# Shaping a minibinder against a YbjN domain-containing protein

Target sequence: MRLLSEEEITLDVIRDVLKNVCHQVVEEDGSLWVSDESVSVGKKDGDSIVTFSFFIALPEHVDESTVRNVTLHCNDRYMFCKTIARDGYLEMYYQLDVAGGIFAHNIIHSIRRTSKIATGIVERLDALDLLNSGES

Starting binder sequence: GDDFFKERVALFLSGQVKKVPKMKNPKIAYYFVMSPLLYFLRKAEDNPKRRKLIRKLMKKVSDLFRNPNLSLEEKSEEVKKIVEKFKKGELDD

A model of the two together, with the target as the first chain:
């Protein structure tokens, strides 16, 4: 178990931590894409917040009140994260505060929790017939 | 240029496609494949040409996943073919 100081927690270190447990971690325009989890990871230099993001397509003809209600439900249901409606999809942010340092395994735990929340939202949308699946 | 952009999109999508044959729920598999395309759509919000390229790719993937007669393994192989056409600028063909 490795303790990382706040200053050590850069995008490069986060990438190295994640590459130990993930098949594909790709750097793109100041963020990481973690294929195994379907999650983007961001951190700005000098910032104490690591952000994990994921994206879920919505059906083309879903009305605004339904999107608003789903967004409120997700924000009420899932702690430590924020769901935002975009044009045709949901974007979600899970944020980890690393001020004062964290253990390296907490980064791995956080991305796995993010992926679990994503799956939960997808399953909920499916149950409400609000998931854009391509098959419907 | 746009060739580099297309290669980056293809790289992300190829990474997602590898997991598709192991999944049981085609709706979850569709989410997994579409997710990186939405990431790039978000990143390209001020670039109409790139957004158009991404939306075209999204349409091809959506149409593919609407085919109930293809297994997830077959859909994975078809996504690989779609990715190669996208890299070459041949999706309209």
């Amino acid at each position: 178990m490795r303790l990382l100081s706040e200053e050590e927690i850069t995008l490069d270190v986060i990438r190295d931590v994640l590459k130990n447990v993930c098949h594909q971690v790709v750097e793109e325009d100041g963020s990481l894409w973690v294929s195994d989890e379907s999650v983007s990871v961001g951190k700005k230099d000098g910032d104490s917040i690591v952000t994990f993001s994921f994206f879920i397509a919505l059906p083309e003809h879903v009305d605004e009140s339904t999107v608003r209600n789903v967004t409120l439900h997700c924000n009420d249901r899932y702690m430590f994260c924020k769901t935002i409606a975009r044009d045709g999809y949901l974007e979600m942010y899970y944020q980890l505060d690393v001020a004062g340092g964290i253990f390296a395994h907490n980064i791995i735990h956080s991305i796995r929790r993010t992926s679990k929340i994503a799956t939960g939202i997808v399953e909920r949308l499916d149950a409400l017939d609000l998931l854009n699946s391509g098959e419907s | 240029g746009d060739d580099f952009f297309k290669e980056r999109v293809a790289l992300f999508l190829s990474g997602q496609v590898k997991k598709v044959p192991k999944m049981k729920n085609p709706k979850i598999a569709y989410y997994f494949v579409m997710s990186p395309l939405l990431y790039f759509l978000r990143k390209a919000e001020d670039n109409p040409k790139r957004r158009k390229l991404i939306r075209k790719l999204m349409k091809k993937v959506s149409d593919l996943f609407r085919n109930p007669n293809l297994s997830l393994e077959e859909k994975s192989e078809e996504v690989k073919k779609i990715v190669e056409k996208f890299k070459k600028g041949e999706l309209d063909d």

The target is a YbjN domain-containing protein from Acidithiobacillus ferrivorans, or possibly one domain of it, and the binder is a helical design of 93 residues. The site spans target strands bearing V26, W33, F54, F55 and Y89, along with a target helix bearing T119 and V122. Acidic target residues, including E28, D36, E91 and D126, accompany these largely nonpolar groups.

All structures and binding effects described here come from computation, not measurement. Each round alters the template, meaning the best design so far. Target residues are always identified as such, and all others belong to the binder.

## Helix 2 and its neighbors along the target strands

Round 1: What does L38Q+R42Y+K43R do to helix 2? L38 lies against target F55, I56, A57 and Y89. R42 touches target F55 and forms a salt bridge with target E91, while K43 pairs with target D29.

Result: A large predicted loss, so the template stays. Q38 no longer reaches target I56 or A57, Y42 trades the salt bridge for contact with target Y89, and R43 still pairs with target D29. Reduced nonpolar packing and the missing charge pair are both plausible causes.

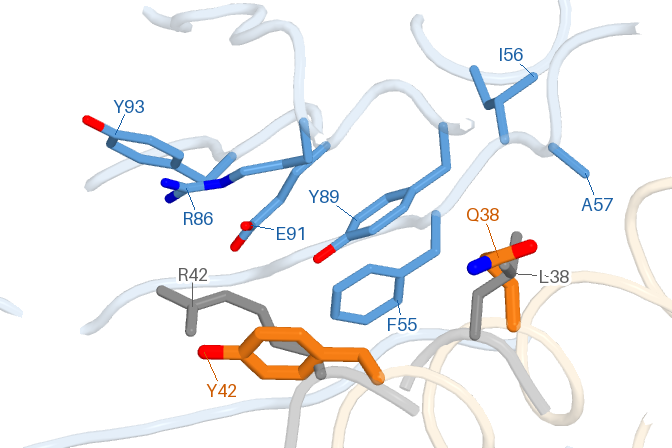
L38Q+R42Y near target F55, Y89 and E91, with old side chains in gray, new ones in orange and target residues in blue. In every panel, a dashed line is a polar contact in that particular model; the text goes by what most predictions agree on, which may be fewer bonds.

Round 2: How does F12N+P36K fare? F12 on helix 1 rests against target V26, E28 and W33, and P36 on helix 2 meets the same tryptophan.

Result: The pair is strongly disfavored by the calculation and is dropped. No reliable bound arrangement emerges, so the new contacts are unknown. Polar side chains probably make poor replacements for the nonpolar cover around target W33.

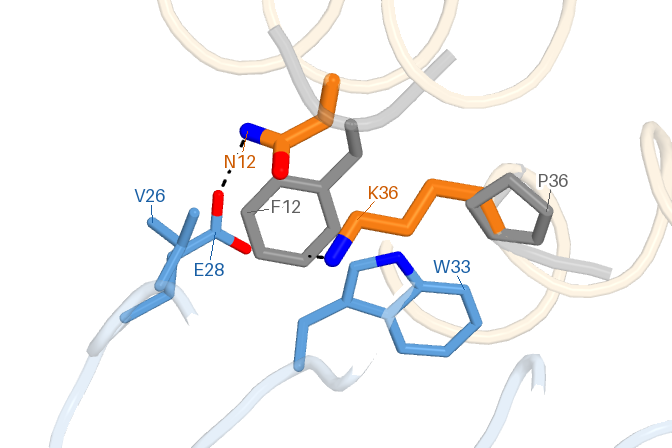
F12N+P36K with target V26, E28 and W33.

Round 3: What follows from K75R? K75, on helix 4, only grazes target E135.

Result: The substitution is predicted to be neutral and is not kept. R75 makes no lasting target contact, which fits a peripheral position where either basic residue serves.

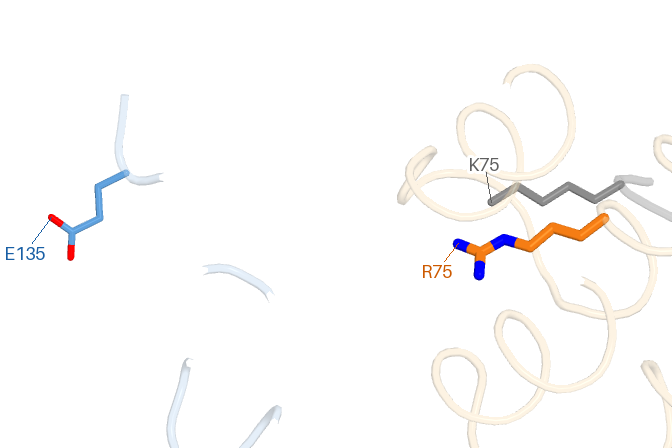
K75R with target E135.

Round 4: What is the effect of R42K? On helix 2, R42 touches target F55 and pairs with target E91, close to the positive charge of target R86.

Result: The modelled interaction gets stronger, and R42K enters the template. K42 keeps the salt bridge and now lies against target E91 in place of target F55. Target R86 remains close, so the likely explanation is that lysine's smaller charged group fits better between these neighbors.

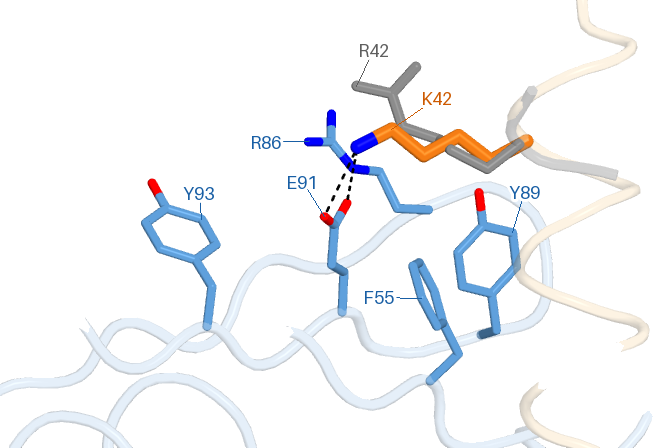
R42K among target F55, R86 and E91.

Round 5: What happens with L11D+K42R+K43M? L11 on helix 1 touches target V26, and its backbone hydrogen-bonds to target Q24. K42 and K43 pair with target E91 and D29, respectively.

Result: This combination is computed to be unfavorable and is set aside. D11 and M43 lose steady contact with the target, while R42 keeps its salt bridge but presses against target R86. Undoing round 4 probably contributes, as may the lost contacts.

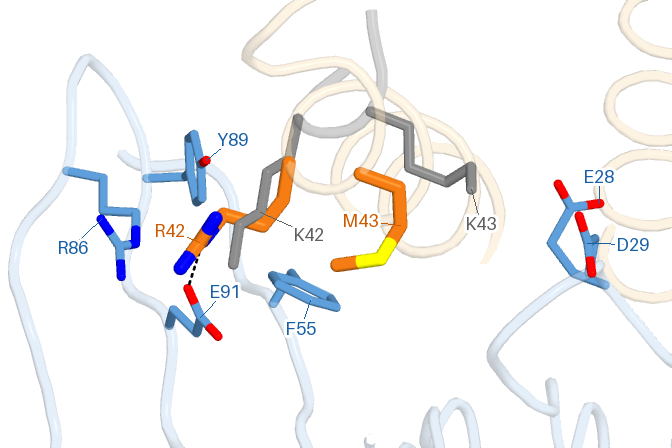
K42R+K43M near target D29, R86 and E91.

Round 6: Does L41I change anything? L41 on helix 2 makes only glancing contact with target Y89.

Result: The modelled interaction is essentially unchanged, and L41 stays. I41 brushes the same tyrosine, suggesting that the branching of the side chain matters little at so loose a contact.

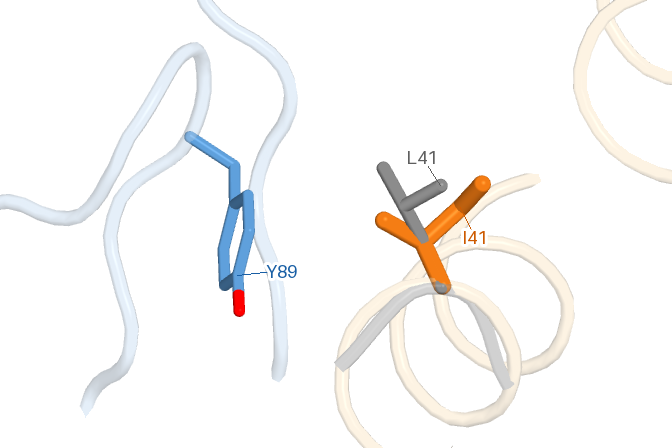
L41I beside target Y89.

## The surface around target W33 and S38

Round 7: What comes of Q16W+K18R+R55M? On helix 1, Q16 hydrogen-bonds to target W33, S35 and S38, and K18 touches target H23. R55 on helix 3 forms a salt bridge with target D87.

Result: The set is predicted to be highly deleterious and is discarded. W16 merely skims target S35, R18 skims target H23 and Q24, and M55 has no stable partner. The loss of glutamine's hydrogen bonds and of the salt bridge could each matter.

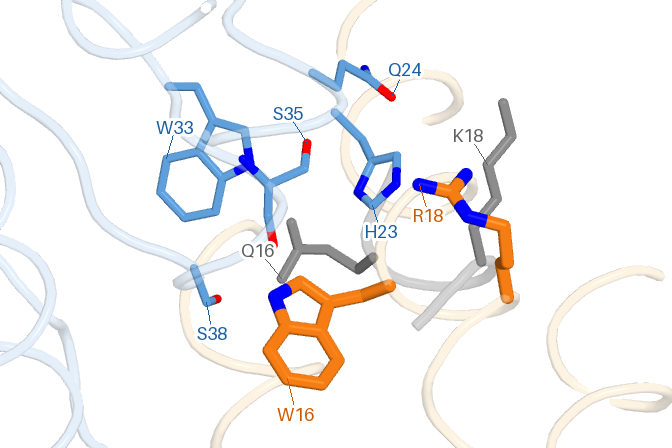
Q16W+K18R near target H23, W33, S35 and S38.

Round 8: How does F32H compare with the template? F32 on helix 2 lies against target D36, E37 and S38.

Result: The calculation favors neither, and F32 remains. H32 hydrogen-bonds to target S38 and touches target F54. A more polar ring apparently serves about as well on this partly polar surface.

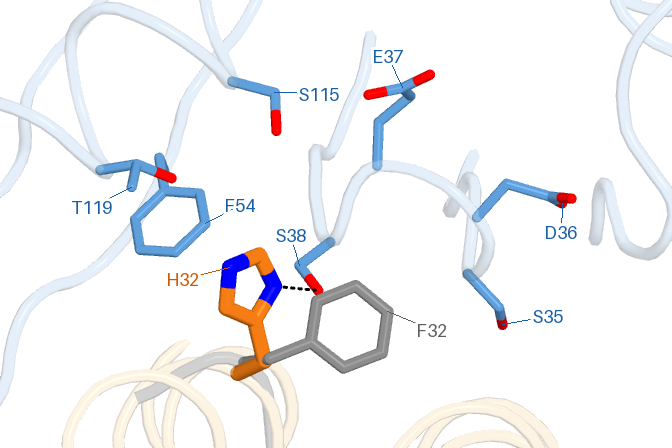
F32H with target D36, E37, S38 and F54.

Round 9: What does F12Y+R51Y do? F12 contacts target V26, E28 and W33, whereas R51 on helix 3 has no regular partner.

Result: The modelled interaction gets much weaker, so neither substitution is kept. Y12 still meets target V26 and W33 and hydrogen-bonds to target E28, while Y51 grazes target D87. The new bond may not repay the cost of taking a hydroxyl out of water, but the contacts do not clearly explain so large a loss.

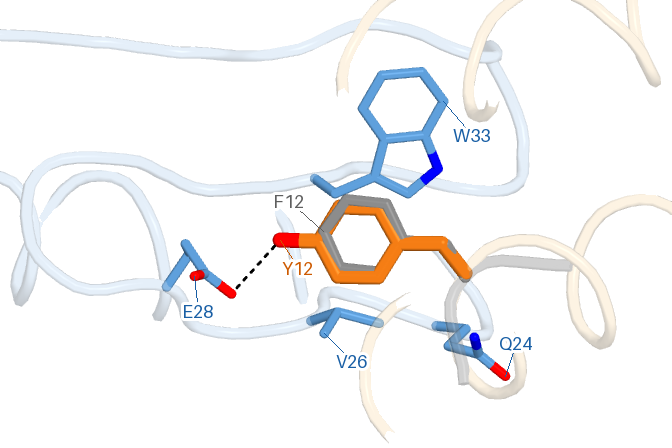
F12Y beside target V26, E28 and W33.

## The central face of helix 2

Round 10: What happens with P36V+L38A? P36 touches target W33, and L38 sits against target F55, I56, A57 and Y89.

Result: A predicted gain, and both substitutions join K42 in the template. V36 still meets target W33, and A38 retains target F55, A57 and Y89. The binder shifts, with N25 gaining a hydrogen bond to target D126 and L11 leaving target V26. Removing a helical proline and trimming a side chain may let the helix settle better, though their effects cannot be separated.

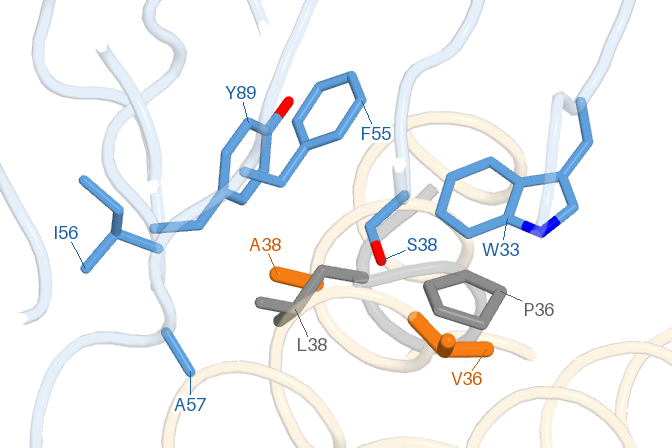
P36V+L38A near target W33, F55, A57 and Y89.

Round 11: How does M34F+L41P+K43R fare? M34 touches target A57, L41 lies against target G88 and Y89, and K43 pairs with target D29.

Result: These changes are computed to be very unfavorable and are not adopted. The binder has no dependable placement on the target. Proline may disrupt helix 2, since it cannot donate a backbone hydrogen bond, and the bulkier F34 could also interfere.

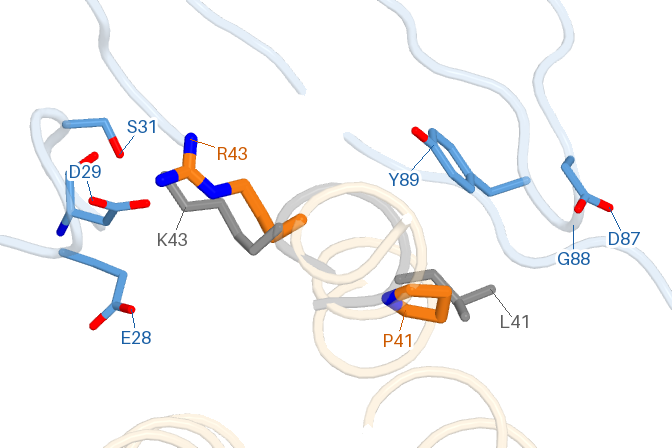
L41P+K43R, laid onto the earlier design's pose, near target D29, G88 and Y89.

Round 12: What is the effect of F32K? In the shifted template, F32 nestles against target S38, F54, T119 and V122.

Result: The substitution is predicted to be deleterious, and F32 stays. K32 makes only faint contacts with target D36, E37, S38 and S115. A flexible, charged chain probably cannot replace the ring against target F54 and V122.

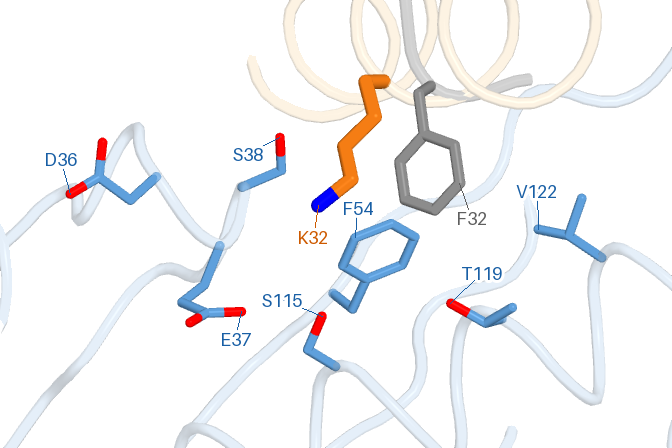
F32K among target S38, F54, T119 and V122.

Round 13: What follows from A38L+K42R, which restores two starting residues? A38 touches target F55, A57 and Y89. K42 touches target F55 and Y89 and pairs with target E91.

Result: A large predicted loss leaves the template as it is. L38 regains target I56, and R42 keeps the salt bridge but contacts the like-charged target R86. This agrees with the preference for lysine in round 4, while the share due to leucine is unknown.

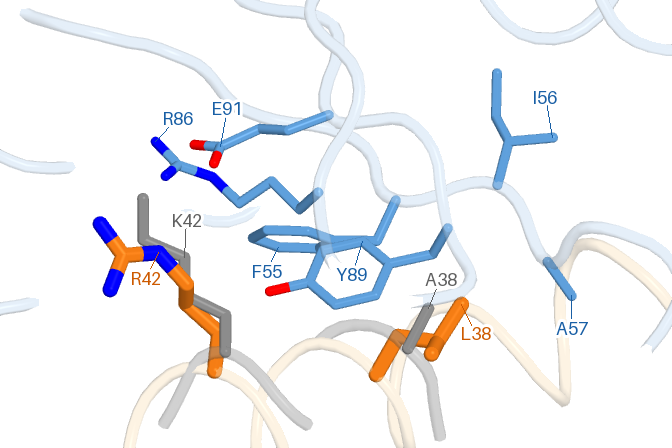
A38L+K42R near target F55, I56, R86 and E91.

Round 14: What does Y39F+L41F do? Y39 lies across target E28, W33, S40 and F55 and hydrogen-bonds to target S31. L41 touches target G88 and Y89.

Result: The pair is computed to be neutral and is not carried forward. F39 preserves the ring contacts, and F41 meets target Y89. The ring at position 39 therefore seems more important than its hydroxyl.

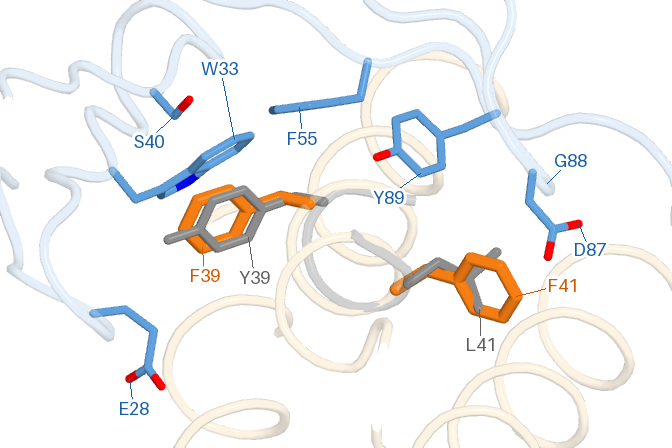
Y39F+L41F with target W33, S40, F55 and Y89.

## Helix 1 and the adjoining aromatic contacts

Round 15: What comes of D3E+G15P+R66K? D3 and G15 are on helix 1, R66 is on helix 3, and none steadily contacts the target.

Result: The combination is predicted to be beneficial, and all three substitutions enter the template. P15 touches target S35, and Q16 gains hydrogen bonds to the backbone of target S35 and D36. E3 and K66 remain without partners. Proline may help position Q16 by stiffening the local backbone, but it is not tested alone.

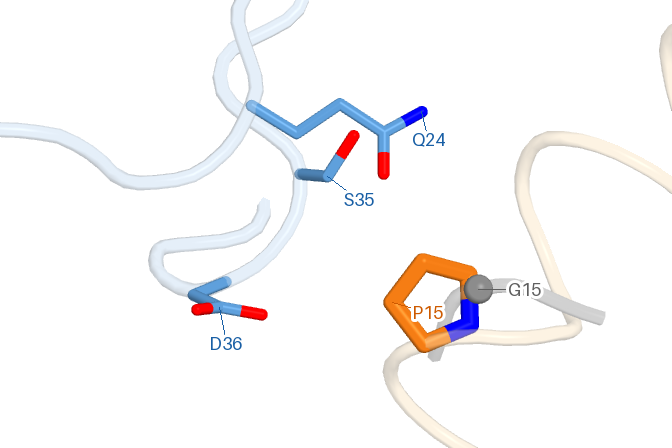
G15P near target Q24, S35 and D36.

Round 16: How does R8K+L11S compare? R8 on helix 1 hydrogen-bonds to the backbone of target E27 and pairs with target E28. L11 now only brushes target Q24.

Result: There is no appreciable predicted change, and the template stands. K8 keeps the salt bridge without the backbone bond, and S11 has no steady contact. A positive charge may be enough at position 8.

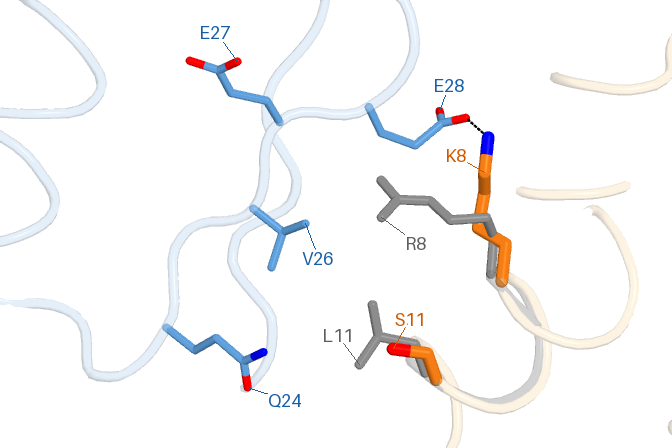
R8K+L11S with target Q24, E27 and E28.

Round 17: What happens with V36L+Y39T? Both helix 2 residues touch target W33, and Y39 also covers target E28, S40 and F55.

Result: The calculation strongly disfavors the pair, which is dropped. The binder shifts, L36 loses steady contact, and T39 reaches only target W33 and F55. Threonine probably cannot fill the space of an aromatic ring, and leucine may fit poorly too.

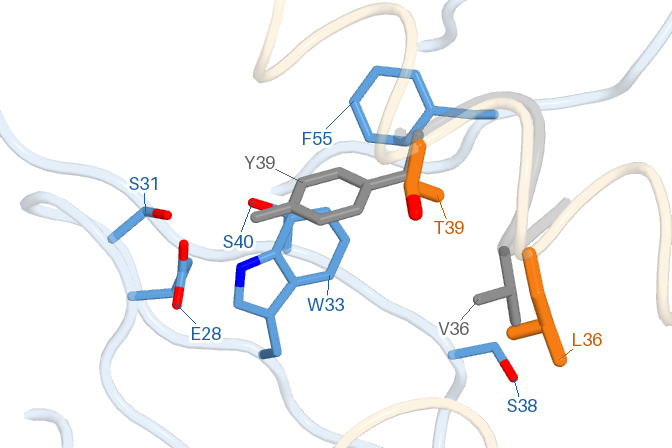
V36L+Y39T near target E28, W33, S40 and F55.

Round 18: What does F32K do in the template that carries P15? Here F32 rests against target F54, T119 and V122.

Result: The modelled interaction gets weaker, and F32 is retained. K32 hydrogen-bonds to target T119, but that apparently fails to make up for the lost nonpolar packing, in line with round 12.

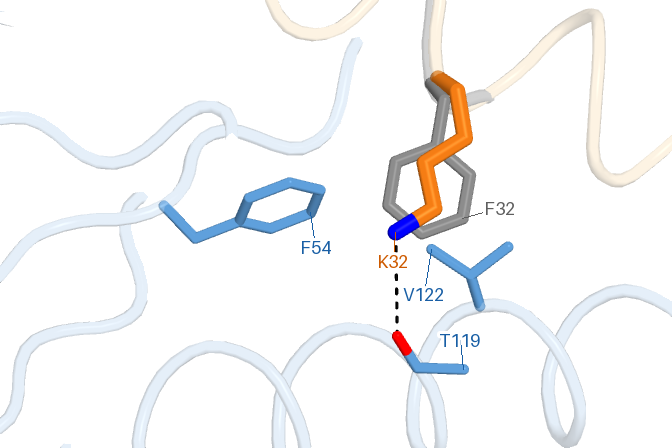
F32K beside target F54, T119 and V122.

## The whole interface

The best design comes from round 15 and carries D3E+G15P+P36V+L38A+R42K+R66K. It shows a large predicted gain over the start, and its interface is modelled with confidence.

Final binder sequence: GDEFFKERVALFLSPQVKKVPKMKNPKIAYYFVMSVLAYFLKKAEDNPKRRKLIRKLMKKVSDLFKNPNLSLEEKSEEVKKIVEKFKKGELDD

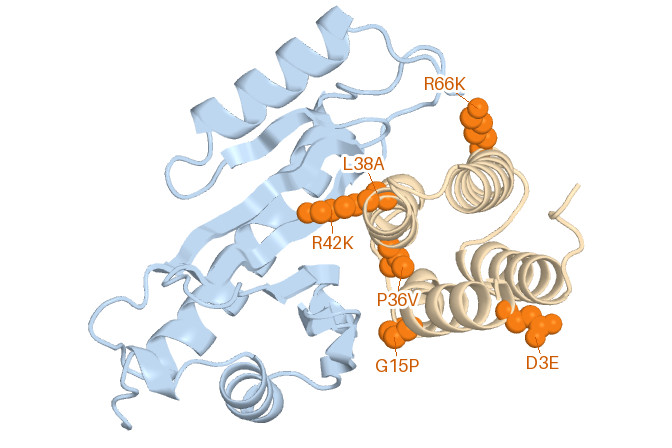
The whole final complex, with the target in pale blue, the binder in pale orange and side chains that differ from the start as orange spheres.

What does this target want from a binder? The predictions favor a nonpolar center built on rings: F12 against target V26 and W33, F32 against target F54 and V122, and tyrosine or phenylalanine at position 39 across target W33 and F55. Histidine is tolerated at position 32 in an earlier template. Between these rings, the compact V36 and A38 are favored as a pair.

Around that center, the favored design matches acidic target residues with positive charges. Lysine is preferred to arginine at position 42, between target E91 and R86, while either appears to serve at position 8 near target E28. R51 and R55 pair with target D87. Q16, next to P15, supplies hydrogen bonds to target S35, D36 and S38.

The predictions argue most directly against lysine at position 32 and arginine at 42. With less certainty, because the substitutions come in groups, they also disfavor more polar residues at 12, tryptophan at 16, lysine or leucine at 36, a small residue at 39, proline at 41, and removal of the salt bridges to target E91 and D87.